# Side-chain replacements in an antibody Fv modelled against a bacterial plasmid stabilization protein

A lysine on a helix of the target, a bacterial plasmid stabilization protein, met both acidic and aliphatic side chains of the starting antibody Fv. All structures and binding outcomes described here were computed, and none was tested experimentally.

Target sequence: MGKYKIEFSKPAVKDYMKLPKDYKVLVDLALLKLSEGLPVDIKPLRGEKDIYRLRVGRYRILFLIIEDTLVITKIGPRGDVYK

Starting design: VH: QVQLQQSGAELVKPGASVKLSCKASGYTSIDLFIYWVKQRPGQGLEWIGEIDPEYGITNFNEKFKSKATLTVDKSSSTAYMQLSSLTSEDSAVYYCTRGPGFEYWGQGTLVTVSA VL: DIQMTQSPASLSVSVGETVTITCRASENINGFLAWYQQKQGKSPQLLVYAASRLADGVPSRFSGSGSGTQYSLKINSLQSEDFGSYYCQHTYDLPLTFGGGTKLEIK

A model of the two together, with the target as the first chain:
């Protein structure tokens, strides 16, 4: 699989900055793995064709794949992120 | 330096309610989660719950879901925890902590429930 | 709920010795583990987050390690100011739970 660039929407930047320190560390690691095509815990978002979610502990990261770019759209705890 | 100042000790009767406060001061540019922790005398730490001050969304340890109510006043940078229907099991020191994560801790508020 | 089992419950050691405290999670917590120090009559203070990252201002004689379900806090060359209680905590899933604590007494 190819490598991906990662971009954050404005809302996702704000979400990232709110993360606890441990989650910033482990989210960065998960996103690096995702961008390099390495195994990570991803699934398509139920009911959506083009949206995926990456699981990191109690947090979920929503993203789109556009060409060679992963666009991070939202980050939040499991219950928050889908609303 | 970020500091969390908690309200003073409470002596209350069983069945009453109490509202504890936690005011943040110092440098902060982000609406970080506020967490609450219970410590009974001579015992360990229990996570009560958390609140996202931006949206008011809360998550609780199920053990405390009917006991505690969390709110925040963003204009005063103050978080509140109300404990209801107090019993002797609620006698404890209550801490607030704030992000990023559990980095900053208040000094604790002693609640004593005495018949 | 993920349960955190901490050992030993108490420990008596001399200044200058090396101490290891262990914490076991009932499920894989994938490095989402923190360590706290609590001195008598004071609030807890963060020592380690993400299993092995030292919090700001924590002396380098403290170190955290582990993965999966098994984690350790090591204190090299114990100082007199290190006595107190130590707690582990996972942040992997709800509810966030603490270990039972280790009381460290210095002779």
């Amino acid at each position: 699989m190819g490598k991906y660039k990662i971009e954050f929407s404005k809302p996702a930047v704000k979400d990232y900055m709110k993360l606890p320190k441990d989650y910033k560390v482990l989210v960065d690691l998960a996103l690096l793995k995702l961008s390099e095509g390495l195994p990570v815990d991803i699934k398509p978002l139920r009911g959506e064709k083009d949206i995926y979610r990456l699981r990191v502990g109690r947090y979920r990261i929503l993203f789109l794949i556009i060409e060679d770019t992963l666009v991070i759209t939202k980050i939040g705890p499991r219950g928050d992120v889908y609303k | 330096q970020v500091q969390l100042q908690q309200s003073g000790a409470e002596l209350v009767k069983p069945g009453a309610s109490v509202k504890l406060s936690c005011k943040a001061s110092g440098y902060t540019s982000i609406d970080l989660f506020i967490y609450w922790v219970k410590q009974r005398p001579g015992q360990g730490l229990e996570w009560i719950g958390e609140i996202d001050p931006e949206y008011g969304i809360t998550n609780f340890n199920e053990k405390f879901k009917s006991k505690a109510t969390l709110t925040v006043d963003k204009s005063s940078s103050t978080a509140y925890m109300q404990l209801s229907s107090l019993t002797s099991e609620d006698s404890a020191v209550y801490y607030c902590t704030r992000g990023p994560g559990f980095e900053y801790w208040g000094q604790g508020t002693l609640v004593t429930v005495s018949a | 709920d993920i349960q955190m089992t901490q050992s030993p419950a108490s420990l008596s050691v001399s200044v200058g010795e090396t101490v290891t405290i262990t914490c076991r999670a009932s499920e894989n917590i994938n490095g989402f583990l923190a360590w706290y120090q609590q001195k008598q009559g004071k609030s807890p203070q963060l020592l380690v987050y993400a299993a092995s990252r030292l919090a700001d201002g924590v002396p380098s004689r403290f170190s955290g390690s582990g993965s999966g379900t098994q984690y350790s806090l090591k204190i090299n060359s114990l100082q007199s100011e290190d006595f107190g209680s130590y707690y582990c905590q996972h942040t992997y899933d709800l509810p966030l739970t603490f270990g039972g604590g280790t009381k460290l007494e210095i002779k």

HC and LC mark residues of the antibody's heavy and light chains, numbered sequentially along each chain rather than by an antibody scheme. Each step modified the working design, the best obtained up to that point, and was compared with it.

## Step 1: HC L32Y/D52Y

HC L32 in CDR-H1 packed against target K18, while HC D52 in CDR-H2 formed a salt bridge with that lysine and lay near the like charge of target D80. With tyrosine at both positions, predicted binding was greatly reduced. No reliable pose emerged, so loss of the charge pair was only a possible cause.

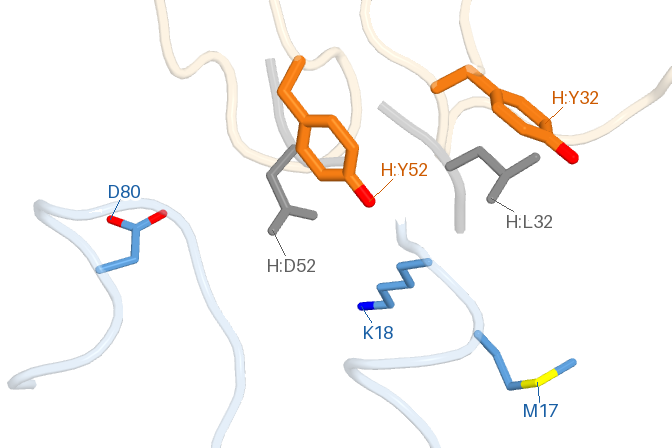
HC L32Y/D52Y near target M17, K18 and D80, with old side chains in gray, new ones in orange and target residues in blue. In every panel, a dashed line is a polar contact in that particular model; some don't hold up in repeat predictions, and the text doesn't count them.

## Step 2: HC F33V/D52Y

Valine replaced HC F33, which rested on target P77 from CDR-H1, and tyrosine replaced HC D52, the partner of target K18. Predicted binding was sharply reduced. The complex again could not be placed with confidence, which cast suspicion on the shared replacement, HC D52Y.

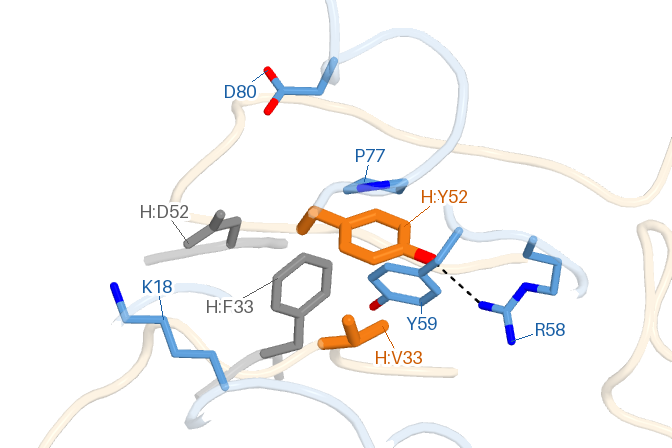
HC F33V/D52Y with target K18, R58, Y59, P77 and D80.

## Step 3: HC D52Y/LC R53Y

Tyrosines replaced HC D52, paired with target K18, and LC R53, which lay against target V25 from CDR-L2. A large reduction in predicted binding followed. LC Y53 kept the valine contact, but HC Y52 packed on target P77 instead, and LC Y92 lost its backbone hydrogen bond to target Y23. New packing of HC F33 on target R58 and LC A50 on target L26 apparently could not offset the polar losses.

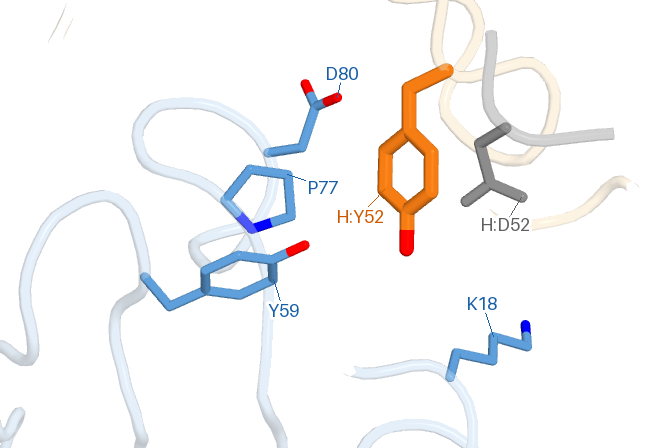
HC D52Y with target K18, Y59, P77 and D80.

## Step 4: HC E103R/LC Y49W

HC E103 in CDR-H3, which packed and formed a salt bridge with target K21, became arginine. Framework residue LC Y49, lying against target K21 and D22, became tryptophan. Predicted binding was severely reduced, and no dependable pose was found. Arginine may have repelled the lysine, although the larger ring could also have crowded the site.

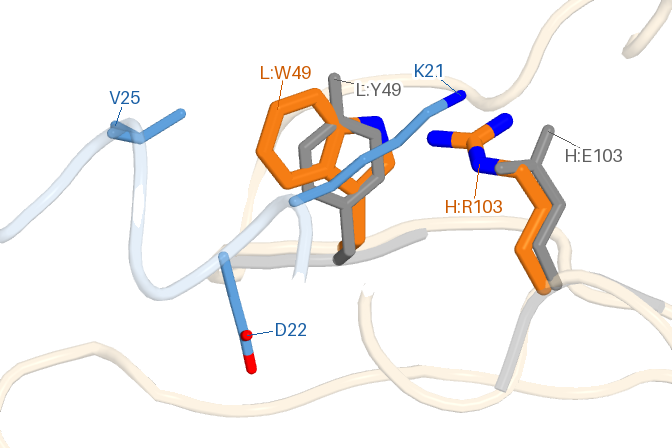
HC E103R/LC Y49W laid onto the earlier design's pose, with target K21, D22 and V25.

## Step 5: HC I30L/LC L94M

Leucine replaced HC I30, a CDR-H1 contact of target M17 and K18, and methionine replaced LC L94, a CDR-L3 contact of target R58. Predicted binding was essentially unchanged, and neither replacement was kept. HC L30 only grazed target M17, and LC M94 brushed target R58 and R78, suggesting some tolerance for looser hydrophobic packing here.

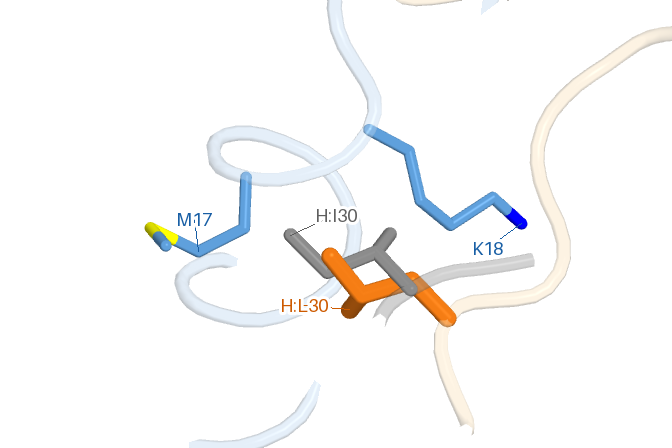
HC I30L with target M17 and K18.

## Step 6: HC E54P/LC G31N

HC E54 in CDR-H2, salt-bridged to target K14 and K18, became proline, and LC G31 in CDR-L1, marginally touching target L26, became asparagine. The pair reduced predicted binding. LC N31 remained marginal and LC A50 gained packing on target L26, but HC P54 made no stable contact. Giving up the lysines with nothing in return was the likelier cost.

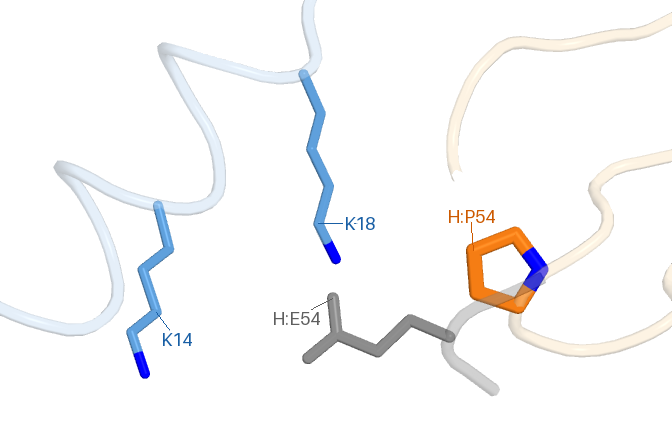
HC E54P with target K14 and K18.

## Step 7: HC I57N/LC T91E

Asparagine replaced HC I57, which leaned on target D80 from CDR-H2. Glutamate replaced LC T91 in CDR-L3, which hydrogen-bonded to target D22 and made a backbone hydrogen bond with target Y23. Predicted binding was strongly reduced. HC N57 kept its packing and added a hydrogen bond to target K83. LC E91 retained the backbone bond but set a carboxylate beside target D22, and LC Y92 lost its bond to target Y23. Repulsion between the acids probably contributed.

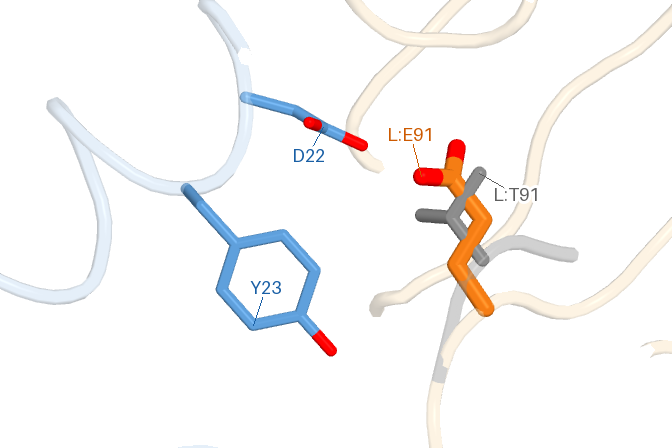
LC T91E with target D22 and Y23.

## Step 8: HC F33V/LC A55G

Both side chains were shortened: HC F33 had packed on target P77, whereas LC A55 in CDR-L2 had no persistent target contact. Predicted binding improved, and this variant became the working design. Neither new residue touched the target consistently, so the contacts did not explain the gain, though the aromatic packing was evidently dispensable.

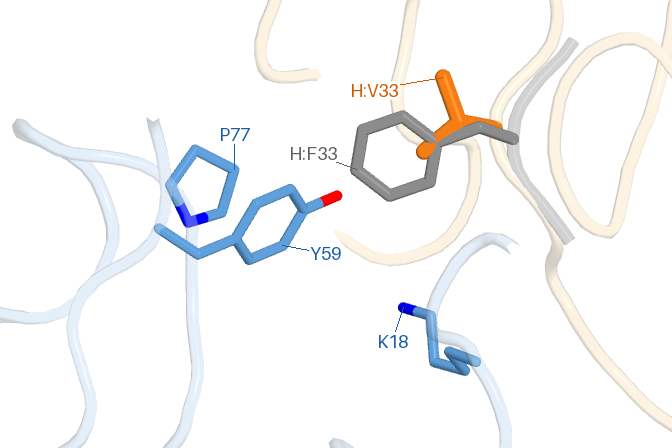
HC F33V with target K18, Y59 and P77.

## Step 9: HC I30T/E54L

Threonine replaced HC I30, which now lacked steady contact, and leucine replaced HC E54, still paired with target K14 and K18. Predicted binding was reduced. Neither new side chain engaged the target, so the salt bridges seemed to have been lost without compensation.

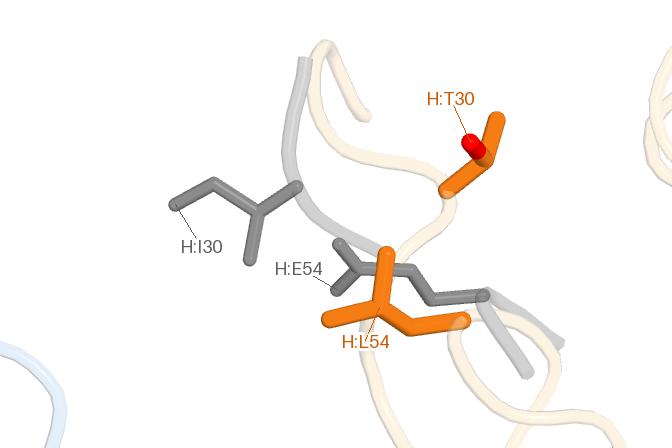
HC I30T/E54L with the old binder laid onto the new pose, where no target residue was close enough to draw.

## Step 10: HC D52Y/P100L

Tyrosine replaced HC D52 opposite target K18, and leucine replaced HC P100, which sat against target P20 and K21 from CDR-H3. The result was greatly reduced predicted binding. The Fv adopted a different pose, with HC Y52 on target L26 and HC L100 making no lasting contact. Removing anchors at two sites probably undermined the original orientation.

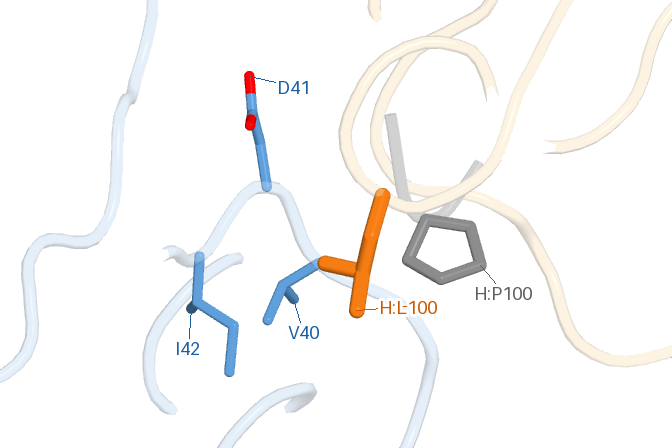
HC P100L with the old binder laid onto the new pose, near target V40, D41 and I42.

## Step 11: HC N59I/P100I

Isoleucines replaced HC N59 in CDR-H2, lightly touching target R58 and D80, and HC P100, packed on target P20 and K21. Predicted binding was reduced by a wide margin. HC I100 preserved the packing and HC I59 reached target P77, leaving no obvious explanation in the contacts. Proline's backbone restraint or asparagine's polarity may have mattered.

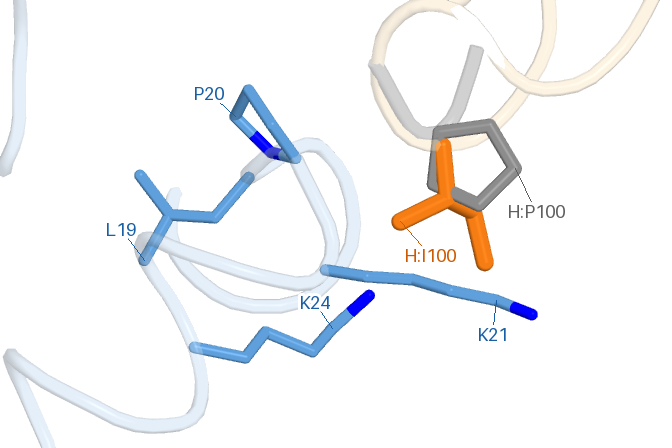
HC P100I with target L19, P20, K21 and K24.

## Step 12: HC E54A/P100F

Alanine replaced HC E54, the partner of target K14 and K18, while phenylalanine replaced HC P100 against target P20 and K21. Together they reduced predicted binding. HC A54 scarcely reached target K18, HC F100 packed only on target P20, and HC D52 lost its salt bridge. A weaker hold on the lysines was a plausible cause.

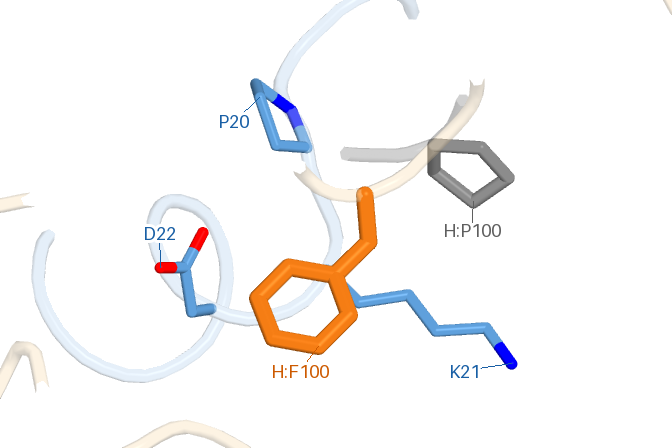
HC P100F with the old binder laid onto the new pose, near target P20, K21 and D22.

## Step 13: HC D52Y/E103D

HC D52, paired with target K18, became tyrosine, and HC E103, paired with target K21, was shortened to aspartate. Predicted binding was drastically reduced. No trustworthy pose resulted, and because HC D52Y had accompanied similar losses before, the shorter acid could not be judged separately.

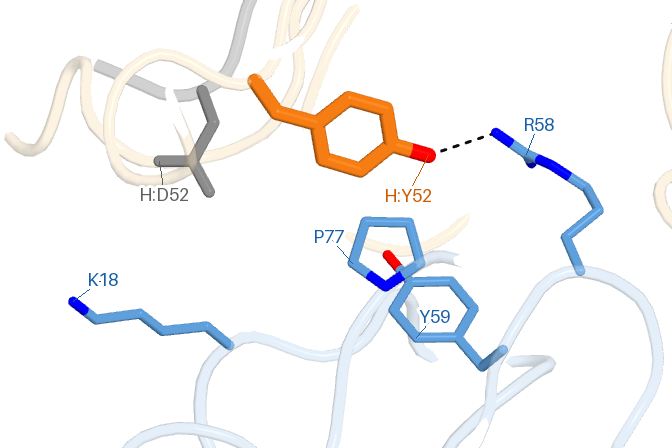
HC D52Y with target K18, R58, Y59 and P77.

## Step 14: HC E54Q/E103Q

Glutamines replaced HC E54, facing target K14 and K18, and HC E103, facing target K21, removing charge while preserving size. This greatly reduced predicted binding. HC Q54 and HC Q103 hydrogen-bonded to target K18 and K21, respectively, but neutral bonds appeared to be poor substitutes for salt bridges at one or both sites.

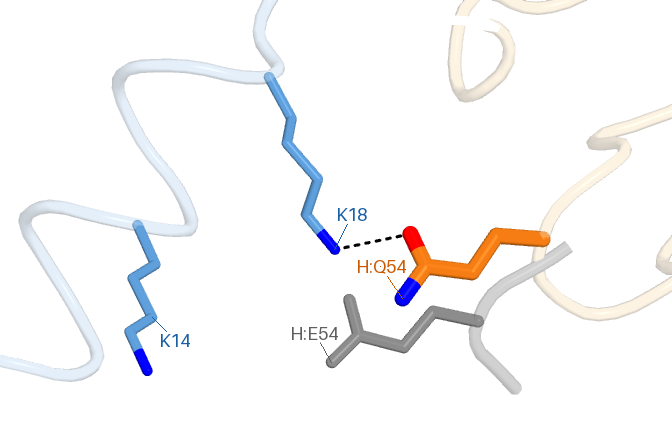
HC E54Q with target K14 and K18.

## Step 15: HC I57L/LC L94Y

Leucine replaced HC I57 against target D80, and tyrosine replaced LC L94 against target R58. Predicted binding was reduced. HC L57 kept its contact, and LC Y94 packed on target R58 and P77. Target R58 gained a backbone hydrogen bond with LC T91 and packing with LC L96, and LC D93 paired with target R78. However, the salt bridge from HC E50 to target R58 disappeared, perhaps outweighing these additions.

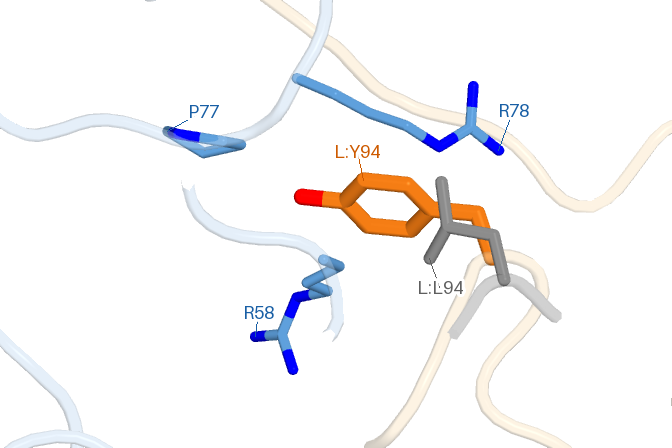
LC L94Y with target R58, P77 and R78.

## Step 16: HC L32Y/E54L

Tyrosine replaced HC L32, packed on target K18, and leucine replaced HC E54, salt-bridged to target K14 and K18. Predicted binding improved, and both replacements entered the working design. HC Y32 and L54 packed on target K18, HC I30 regained target M17 and K18, and HC Y55 hydrogen-bonded to target D15. Enclosing the lysine's aliphatic stem while HC D52 met its charge probably compensated for the missing glutamate. Each replacement had earlier appeared in a poorer variant, so context seemed important.

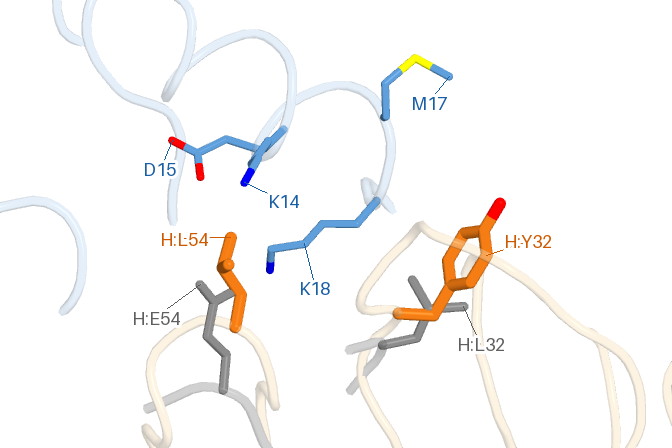
HC L32Y/E54L with target K14, D15, M17 and K18.

## Step 17: HC D52Y/LC N30D

Tyrosine replaced HC D52, still paired with target K18, and aspartate replaced LC N30, which skimmed target L26 from CDR-L1. Predicted binding was steeply reduced. No confident placement was obtained, suggesting that the added packing around the lysine had not made its acidic partner expendable.

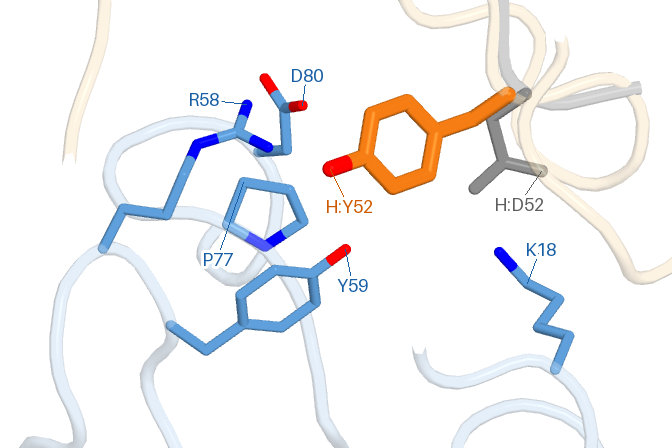
HC D52Y laid onto the earlier design's pose, with target K18, R58, Y59, P77 and D80.

## Step 18: HC D52Y/G101F

Aromatic residues replaced HC D52, the salt-bridge partner of target K18, and HC G101 in CDR-H3, in slight contact with target P20 and K21. Here predicted binding was greatly reduced, and the pose was unresolved. Loss of the aspartate may have sufficed, although phenylalanine could also have distorted the loop.

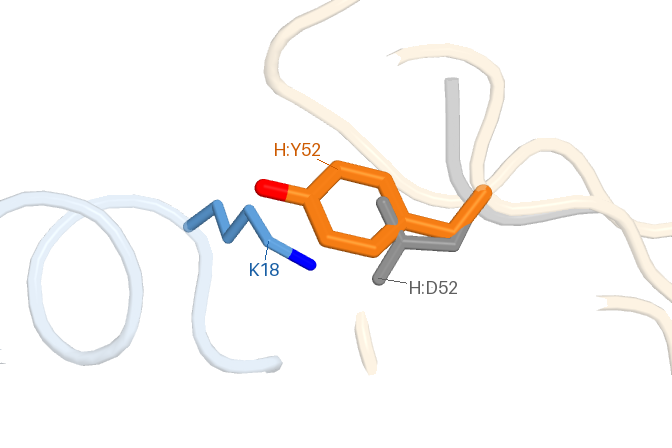
HC D52Y laid onto the earlier design's pose, with target K18.

## The resulting design

The best design came from step 16 and carried HC L32Y/F33V/E54L and LC A55G. Its predicted binding was greatly improved over the start, with moderate confidence in the modelled interface.

Final design: VH: QVQLQQSGAELVKPGASVKLSCKASGYTSIDYVIYWVKQRPGQGLEWIGEIDPLYGITNFNEKFKSKATLTVDKSSSTAYMQLSSLTSEDSAVYYCTRGPGFEYWGQGTLVTVSA VL: DIQMTQSPASLSVSVGETVTITCRASENINGFLAWYQQKQGKSPQLLVYAASRLGDGVPSRFSGSGSGTQYSLKINSLQSEDFGSYYCQHTYDLPLTFGGGTKLEIK

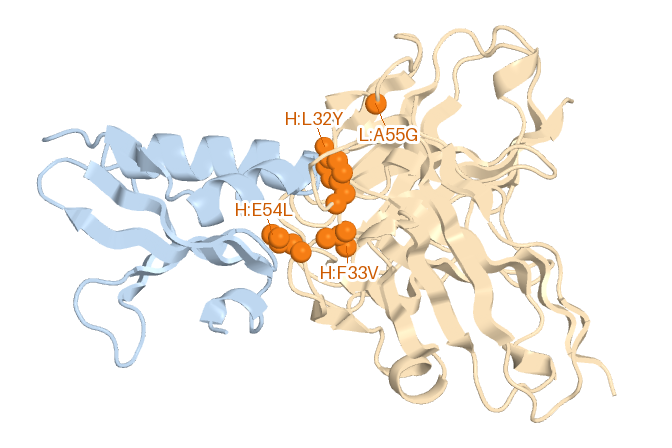
The whole final complex, with the target in pale blue, the binder in pale orange and side chains differing from the start as orange spheres.

## What the predictions favored

Because replacements came in pairs, preferences at single positions remained inferences. At target K18, the predictions favored an acid at HC D52 surrounded by nonpolar packing from HC I30, Y32 and L54, with HC Y55 bonding to nearby target D15. At target K21, they favored the acids HC E103 and LC D56, alongside HC P100 and the ring of LC Y49.

Target D22 was suited by the neutral hydroxyl of LC T91. Aromatic LC F32 covered target Y23, L26 and G57, while LC Y92 made backbone hydrogen bonds with target Y23 and R58. The target's loop arginines were met by acids, R58 by HC E50 and R78 by LC D93. A small side chain sufficed at HC 33, and leucine or methionine at LC 94.

The predictions argued against tyrosine at HC 52, which greatly reduced predicted binding in every pairing. They also disfavored replacing HC P100, altering HC E103, placing an acid beside target D22, displacing HC E50 from target R58, and giving up HC E54 without new packing on target K18.